User: The target is a 4'-phosphopantetheinyl transferase superfamily protein from Nocardioides, and the starting design is a 76-residue minibinder.

Target: MRATSTPAGVPSPPRRWSLCSPKRLTEAAAGGVVGVGVDVAATDRFERLLRRNAPRLWAHWYTQAEVEECLRHPRPALAATARFAVKEATYKAVGARFVHAVRWCDIEVLGSGPGWQVSLKGEVAAQATVAGAQKLHVTTDETADRVIAVVIARGSQSKSERAPSPPTYASPQSMKGDRS

Starting design: MSEFEEDLINELVDFFDDLRRDLDDDDDDDDDDDDEQRRLLRRALRAAVRVIIQAGPSNLPGVLELIKEELREAFR

Backbone model:
């Protein structure tokens, strides 16, 4: 129980991402990375927030599919917190530049922690396209009290030289010649 | 272990130590316990390692700089 008076505690929209140096964006794009986002969300604070504002937050921040997944979870507030952390990290990673409140339902996070599937819609999707983001890699981790989300947004860089080779990893050729 | 993976691990270990040191020197975060904050940082770095490996890094230094900046903001 935190004694410090943090009345709102509501996670604000990401800071103006214009503070992010264009140099870093250019360097990441050369390596195929458009941006990175990290968010840490406190499950206890988010649970209290949801309890106080449940009809509005569920309606405004989550799609109906997300709400249904969260309510099926043994701990709906934890599931909602995890998705919100992913939404915020994703928003940061694609470099969205809204000056108004973020429409969090435009970032839809479905699935489970081992395999999040993130879909972008509306203005967030348009901004991600302008930023060159075409793939999102999403991971979450947890402590007892926090959810961490880390997102890497990648652009259309040439991964063709990494294109899956034929099964030369069928290294049983060397197994065939191997003496062990 | 490849030389690439070894370099990644060493960078992340240094990264972790630097960030932990900065957090320990900063005594104004009285909302969190020190043990809780260290545990949280460790989990954040573990998540970062996983997502970097998943993404297949072609510009590791650039990605690490971005992650370092985001971690500092997330823990402020």
């Amino acid at each position: 129980m935190r004694a410090t008076s943090t009345p709102a505690g509501v996670p604000s929209p990401p800071r103006r991402w214009s503070l992010c140096s264009p140099k870093r964006l250019t360097e990441a794009a050369a390596g195929g990375v458009v941006g990175v986002g990290v968010d840490v969300a406190a499950t206890d604070r988010f649970e209290r927030l949801l309890r106080r504002n449940a009809p509005r937050l569920w309606a405004h921040w989550y799609t109906q599919a997300e709400v249904e997944e969260c309510l099926r979870h043994p701990r709906p507030a934890l599931a909602a917190t995890a998705r919100f952390a992913v939404k915020e990290a994703t928003y940061k990673a694609v470099g969205a530049r809204f000056v108004h409140a973020v429409r969090w339902c435009d970032i839809e996070v479905l699935g489970s922690g081992p395999g999040w599937q993130v879909s972008l819609k509306g203005e967030v999707a348009a901004q991600a396209t302008v930023a060159g983001a075409q793939k999102l890699h999403v991971t979450t981790d947890e402590t007892a009290d926090r959810v961490i989300a880390v997102v890497i947004a990648r652009g259309s860089q040439s991964k063709s030289e990494r294109a899956p080779s034929p099964p030369t990893y069928a290294s049983p050729q060397s197994m065939k010649g191997d003496r062990s | 272990m490849s030389e690439f993976e070894e370099d990644l691990i060493n960078e992340l270990v240094d990264f972790f130590d630097d960030l932990r040191r900065d957090l320990d020197d900063d005594d104004d975060d009285d909302d969190d316990d020190d043990d809780e904050q260290r545990r949280l940082l460790r989990r954040a770095l573990r998540a970062a390692v996983r997502v970097i490996i998943q993404a297949g890094p072609s510009n590791l230094p650039g990605v690490l700089e971005l992650i370092k900046e985001e971690l500092r903001e997330a823990f402020r």

How does the binder sit?

Expert: Every structure and binding effect here is computed, not measured. The binder lays helices 2 and 3 across the target's strands. On helix 2, Arg43, Arg46 and Arg50 form salt bridges with target Asp141, while Leu40, Ala44, Val51 and Ala55 cover a hydrophobic strip including target Ile148, Val150 and Ile152. Helix 3 covers target Val33, Val36 and Val38. This design is the reference until a trial improves on it.

User: The first trial changes Val51 to Ile, Gly56 to Asp and Glu65 to Val. Val51 rests on target His137, Val138, Val150 and Ile152, loop residue Gly56 grazes target Arg154, and Glu65 has no stable contact. Is this tolerated without loss of affinity?

Expert: No, predicted affinity falls sharply. Ile51 adds target Thr139, and the other edits leave their contacts unchanged. However, binder Leu40 loses target Val40 and Ile148, and binder Arg46 loses its salt bridge. Extra bulk at 51 may unseat helix 2, though that edit is not isolated.

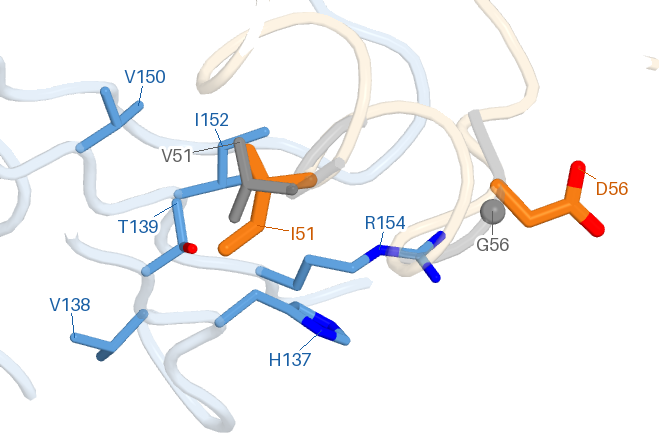
Val51 to Ile and Gly56 to Asp, with old side chains gray, new ones orange and target residues, including His137, Val150 and Arg154, blue. Here and below, any dashes link polar atoms that lie close in one sampled model; the description keeps to bonds found in a majority of the models.

User: Ala48 on helix 2 only brushes target Val150, as Leu71 on helix 3 does target Val38. Do Ala48 to Tyr and Leu71 to Tyr make this a better binder?

Expert: No, a far worse one in the prediction, with no reliable placement on the target. There may be too little room for a large ring with a polar hydroxyl at one or both sites.

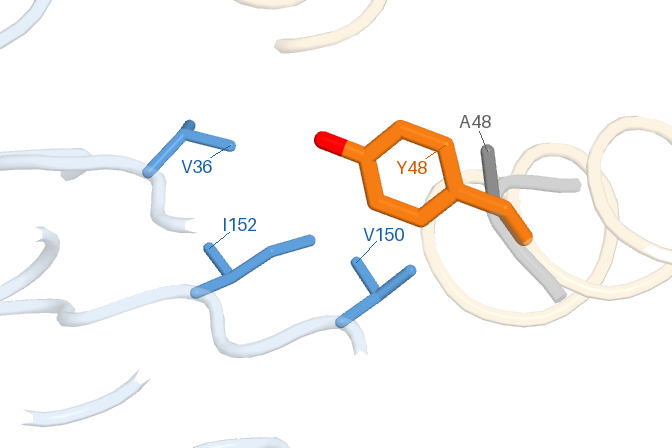
Ala48 to Tyr, with target Val36, Val150 and Ile152.

User: Next come Ala44 to Pro, Ser58 to Thr and Glu65 to Gly. Ala44 touches target Ile148, loop residue Ser58 hydrogen-bonds to the backbone of target Gly31, and Glu65 is off the interface. Would this variant hurt the binder's grip?

Expert: Yes, it is expected to weaken binding. The binder shifts, Pro44 meets target Asp141 and Val150, and Thr58 keeps the Gly31 bond. Binder Arg43 loses its hydrogen bond to the backbone of target Glu142. Proline and glycine both tend to destabilize helices, so either could contribute.

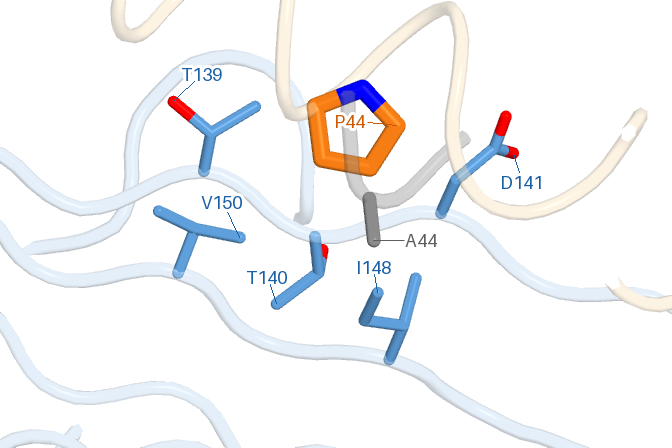
Ala44 to Pro near target Asp141, Ile148 and Val150, with the old binder laid onto the new pose.

User: Ala48 lies just within reach of target Val150, and Glu69 on helix 3 forms a salt bridge with target Arg24. Good or bad for binding: Ala48 to Lys with Glu69 to Ala?

Expert: Very bad, by prediction, and no dependable binding position emerges. A charge beside the hydrophobic strip could be costly, as could removing the bridge. Both variants that enlarge Ala48 fare badly, hinting that space is tight there.

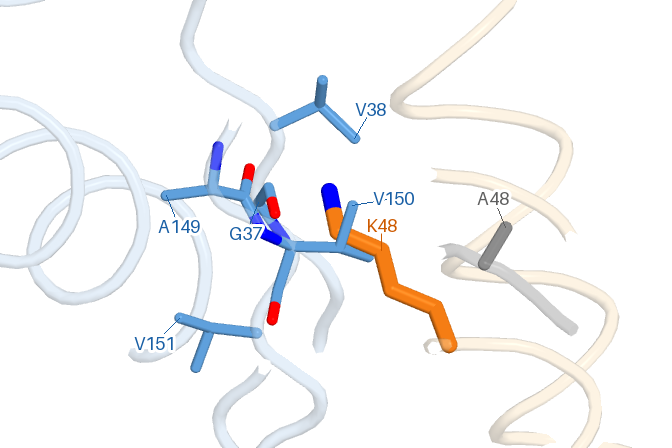
Ala48 to Lys, overlaid on the earlier pose, with target Gly37, Val38 and Val150.

User: Loop residue Asp30 has no lasting contact. On helix 2, Ala47 skims target Thr139, Asp141 and Val150, and Gln54 skims target His137, Val138 and Thr139. Are Asp30 to Trp, Ala47 to Leu and Gln54 to Phe tolerated without loss of affinity?

Expert: No, much of the computed affinity is lost, and the binder's position becomes uncertain. Larger side chains at 47 or 54 may hold the helix away from the strands.

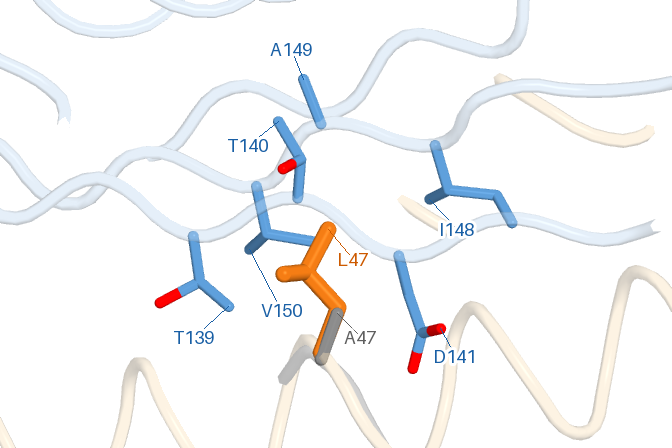
Ala47 to Leu, overlaid on the earlier pose, with target Thr139, Asp141 and Val150.

User: Consider Arg50 to Lys, Ala55 to Gly and Leu66 to Trp. Arg50 touches target Thr139 and pairs with Asp141. Ala55 sits against target His137 and Ile152, its backbone bonding to Arg154. Leu66 on helix 3 meets target Arg24, Ala28 and Val36. Is this a better binder?

Expert: No, it is predicted to be much worse, without a trustworthy bound structure. Lysine offers fewer hydrogen bonds, glycine loosens helices and tryptophan may crowd its site, but these effects cannot be separated.

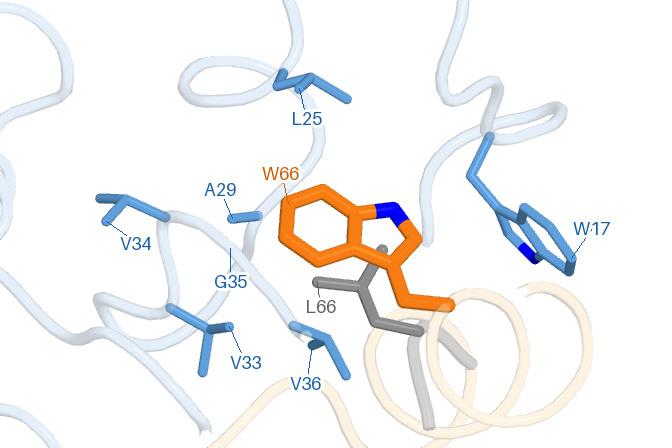
Leu66 to Trp, with target Trp17, Leu25, Val33 and Val36.

User: Arg43 engages target Asp141, Thr143 and the Glu142 backbone. On helix 3, Val63 touches target Val33, and Glu69 pairs with target Arg24. Would Arg43 to Asn, Val63 to Arg and Glu69 to Ile hurt the grip?

Expert: Yes, modelled binding weakens greatly, and the new contacts cannot be read reliably. The edits remove salt bridges and put a charge at a hydrophobic contact, either of which might explain it.

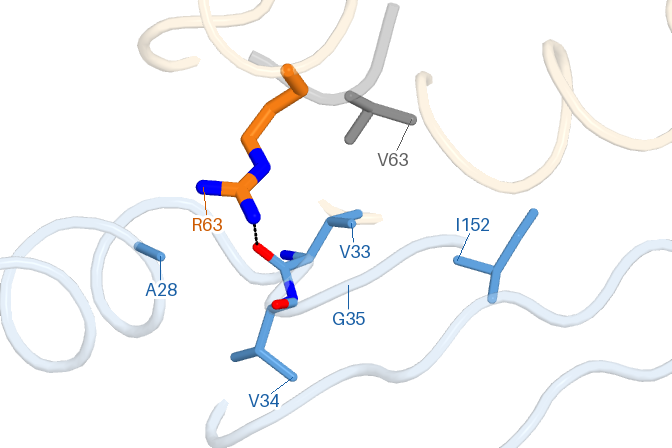
Val63 to Arg, with target Ala28, Val33 and Ile152.

User: Arg43 holds target Asp141, loop residue Asn59 bonds to the backbone of target Glu27 and touches Gly31, and Leu66 meets target Arg24, Ala28 and Val36. Good or bad: Arg43 to Leu, Asn59 to Arg and Leu66 to Ile?

Expert: Bad, by a large predicted margin, with no clear docking position. Leucine cannot replace the polar bonds of Arg43, a plausible cause, though the other edits may contribute.

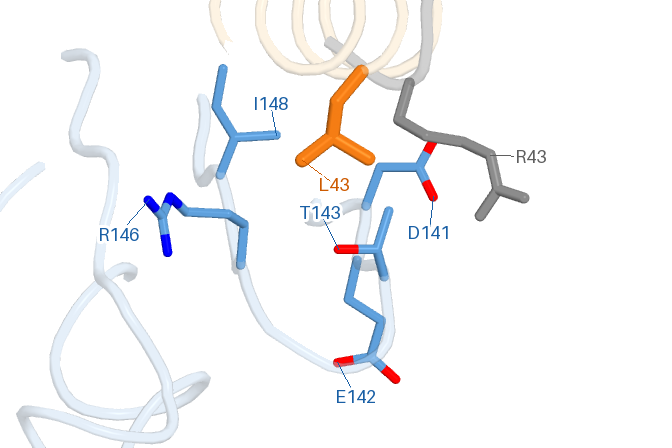
Arg43 to Leu, with target Asp141, Glu142 and Thr143.

User: On helix 2, Asp31 has no regular partner, while Arg46 pairs with target Asp141. Are Asp31 to Leu and Arg46 to Gln tolerated without loss of affinity?

Expert: No, predicted affinity drops, so the starting design remains the reference. Gln46 hardly reaches Asp141. Binder Arg50 trades target Thr139 for a bond to the Thr140 backbone, and binder Glu69 loses its bridge. Removing a positive charge beside Asp141 is the likeliest cost.

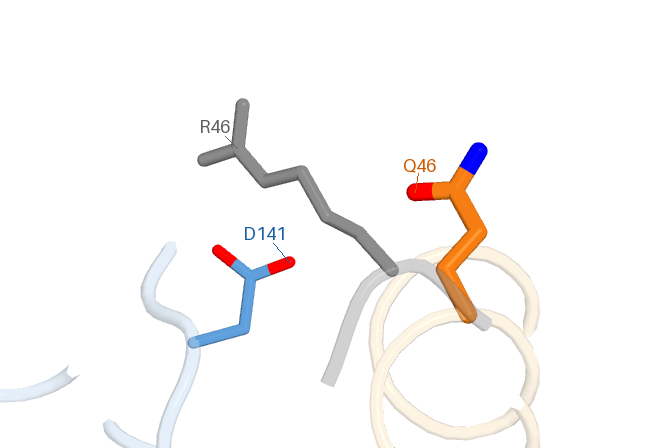
Arg46 to Gln, with target Asp141.

User: Val51 rests on target His137, Val138, Val150 and Ile152, Ser58 bonds to target Gly31, and Gly62 on helix 3 grazes target Glu27. Do Val51 to Ala, Ser58 to Glu and Gly62 to Tyr make a better binder?

Expert: Yes, they are predicted to, and this becomes the reference. Ala51 fits against target Thr139, Val150 and Ile152, the Glu58 backbone bonds to target Arg154, and Tyr62 covers target Ala28 and Val33. Binder Ala47 gains a backbone bond to target Thr139, although the binder's bond to target Glu27 and bridge to Arg24 disappear. A smaller residue at 51 may let helix 2 settle closer, consistent with the isoleucine result, but the edits share the credit.

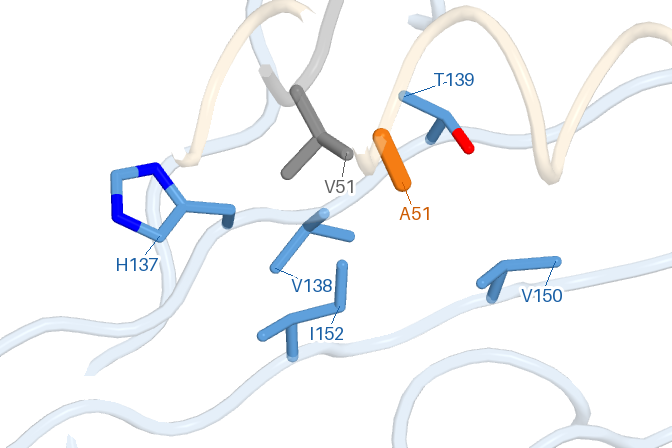
Val51 to Ala, with target His137, Thr139, Val150 and Ile152.

User: In this reference, Asp7 on helix 1 and loop residue Asp28 lack stable contacts, while Asn59 brushes target Glu27, Gly31 and Val33. Would Asp7 to Tyr, Asp28 to Glu and Asn59 to Asp hurt the grip?

Expert: No, predicted binding holds about steady, and the edits are not kept. The binder shifts, Asp59 lightly contacts target Gly32, Val33 and Arg154, and binder Tyr62 leaves target Ala28. The edited side chains probably contribute little either way.

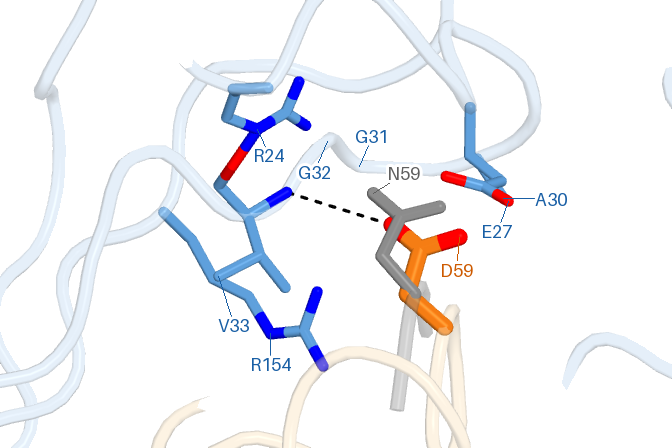
Asn59 to Asp, with target Glu27, Gly31, Gly32, Val33 and Arg154.

User: Arg43 bridges to target Asp141, touches Thr143 and bonds to the Glu142 backbone, while Leu71 only skims target Val38. Good or bad for binding: Arg43 to His with Leu71 to Phe?

Expert: Good, by prediction, and both edits join the reference. His43 hydrogen-bonds to target Asp141 and keeps the Glu142 bond and Thr143 contact. Phe71 lies against target Val38, Ile148 and Val150. Binder Ile67 gains target Val150, while binder Leu40 loses target Val40. Phenylalanine plausibly fills a hydrophobic gap, and histidine's ring may combine bonding and packing in a way asparagine and leucine cannot. Neither edit is tested alone.

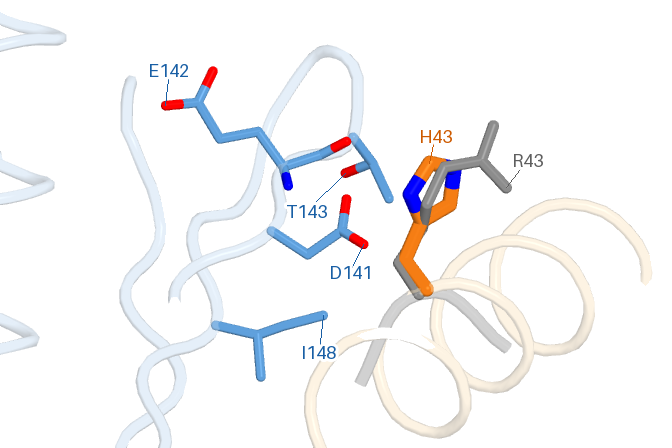
Arg43 to His near target Asp141, Glu142 and Thr143, with the old binder laid onto the new pose.

User: Asp24 on helix 1 is off the interface, and Arg39 on helix 2 grazes target Thr143. Glu70 on helix 3 lies along target Val36, Gly37 and Val38 and pairs with Arg97. Are Asp24 to Leu, Arg39 to Glu and Glu70 to Ala tolerated?

Expert: Yes, with computed affinity about unchanged, so the reference stays. Glu39 still grazes Thr143, and Ala70 keeps the strand contacts without the salt bridge. Binder Ala74 gains target Val38, while binder Ile67 loses target Val150. The bridge to Arg97 therefore seems dispensable.

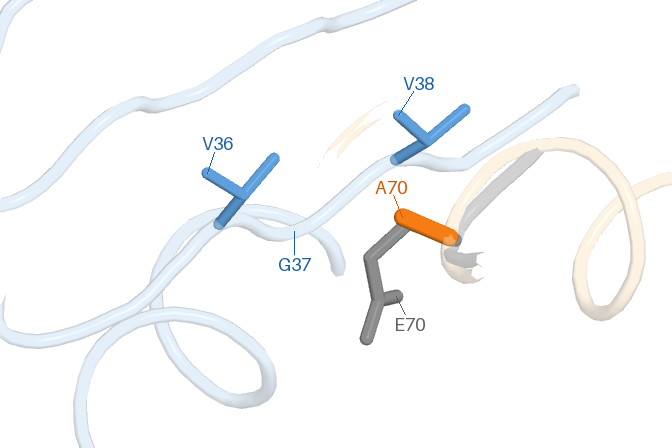
Glu70 to Ala near target Val36, Gly37 and Val38, with the old binder laid onto the new pose.

User: Neither Leu19 on helix 1 nor Pro61 on helix 3 touches the target consistently. Do Leu19 to Phe and Pro61 to Asp make a better binder?

Expert: No, a worse one in the prediction. The new residues also lack lasting contacts, so the interface does not explain the result.

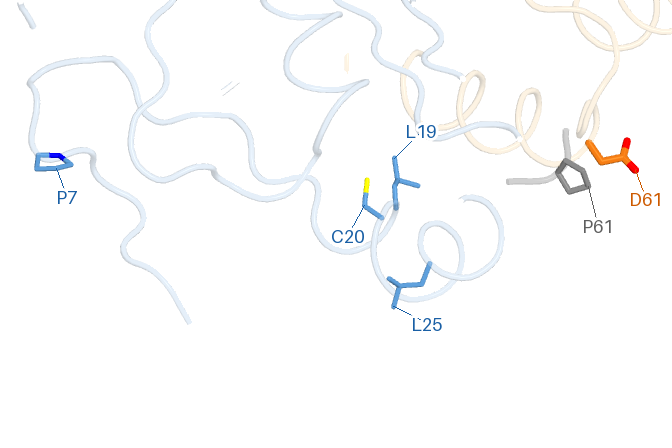
Pro61 to Asp, with target Pro7, Leu19, Cys20 and Leu25.

User: Asp22 on helix 1 and Pro61 and Lys68 on helix 3 have no stable target partners. Would Asp22 to Glu, Pro61 to Asp and Lys68 to Met hurt the grip?

Expert: Yes, binding is expected to weaken severely, and the binder cannot be placed with confidence. Contacts again offer no explanation. Both variants carrying Asp61 do worse, so proline may help shape the start of helix 3, but that is only an inference.

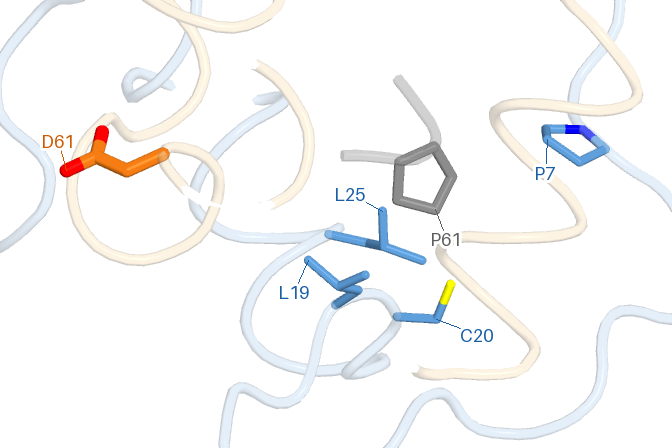
Pro61 to Asp, overlaid on the earlier pose, with target Pro7, Leu19, Cys20 and Leu25.

User: Which design is best overall?

Expert: The one carrying Val51 to Ala, Ser58 to Glu, Gly62 to Tyr, Arg43 to His and Leu71 to Phe. It is predicted to bind far better than the start, with a confidently modelled interface.

Final design: MSEFEEDLINELVDFFDDLRRDLDDDDDDDDDDDDEQRRLLRHALRAAVRAIIQAGPENLPYVLELIKEEFREAFR

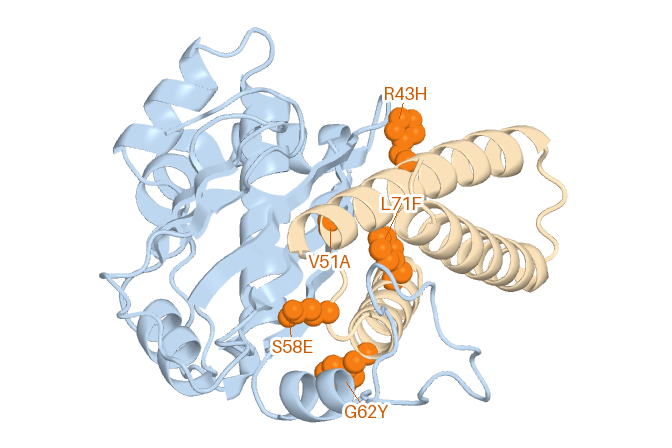
The whole final complex, with the target pale blue, the binder pale orange and side chains that differ from the start as orange spheres.

User: What does this target want from a binder?

Expert: The predictions favor two helices lying close against its strands. On helix 2, they favor polar partners for target Asp141: histidine at 43 and arginines at 46 and 50. Leu40 covers target Ile148, while alanines at binder positions 47, 48, 51 and 55 seem to allow a close approach, with backbone bonds to target Thr139, His137 and Arg154.

On helix 3, they favor hydrophobic and aromatic side chains: Tyr62 and Val63 over target Val33, Leu66 and Ile67 over target Val36, Phe71 over target Val38, Ile148 and Val150, and Phe75 over target Val40. Salt bridges to target Arg24 and Arg97 appear less important.

They disfavor bulk at the small helix 2 positions, charges against hydrophobic patches, removing partners of target Asp141, new prolines or glycines within helices, and aspartate in place of binder Pro61. Since every trial combines edits, each single-position preference remains an inference.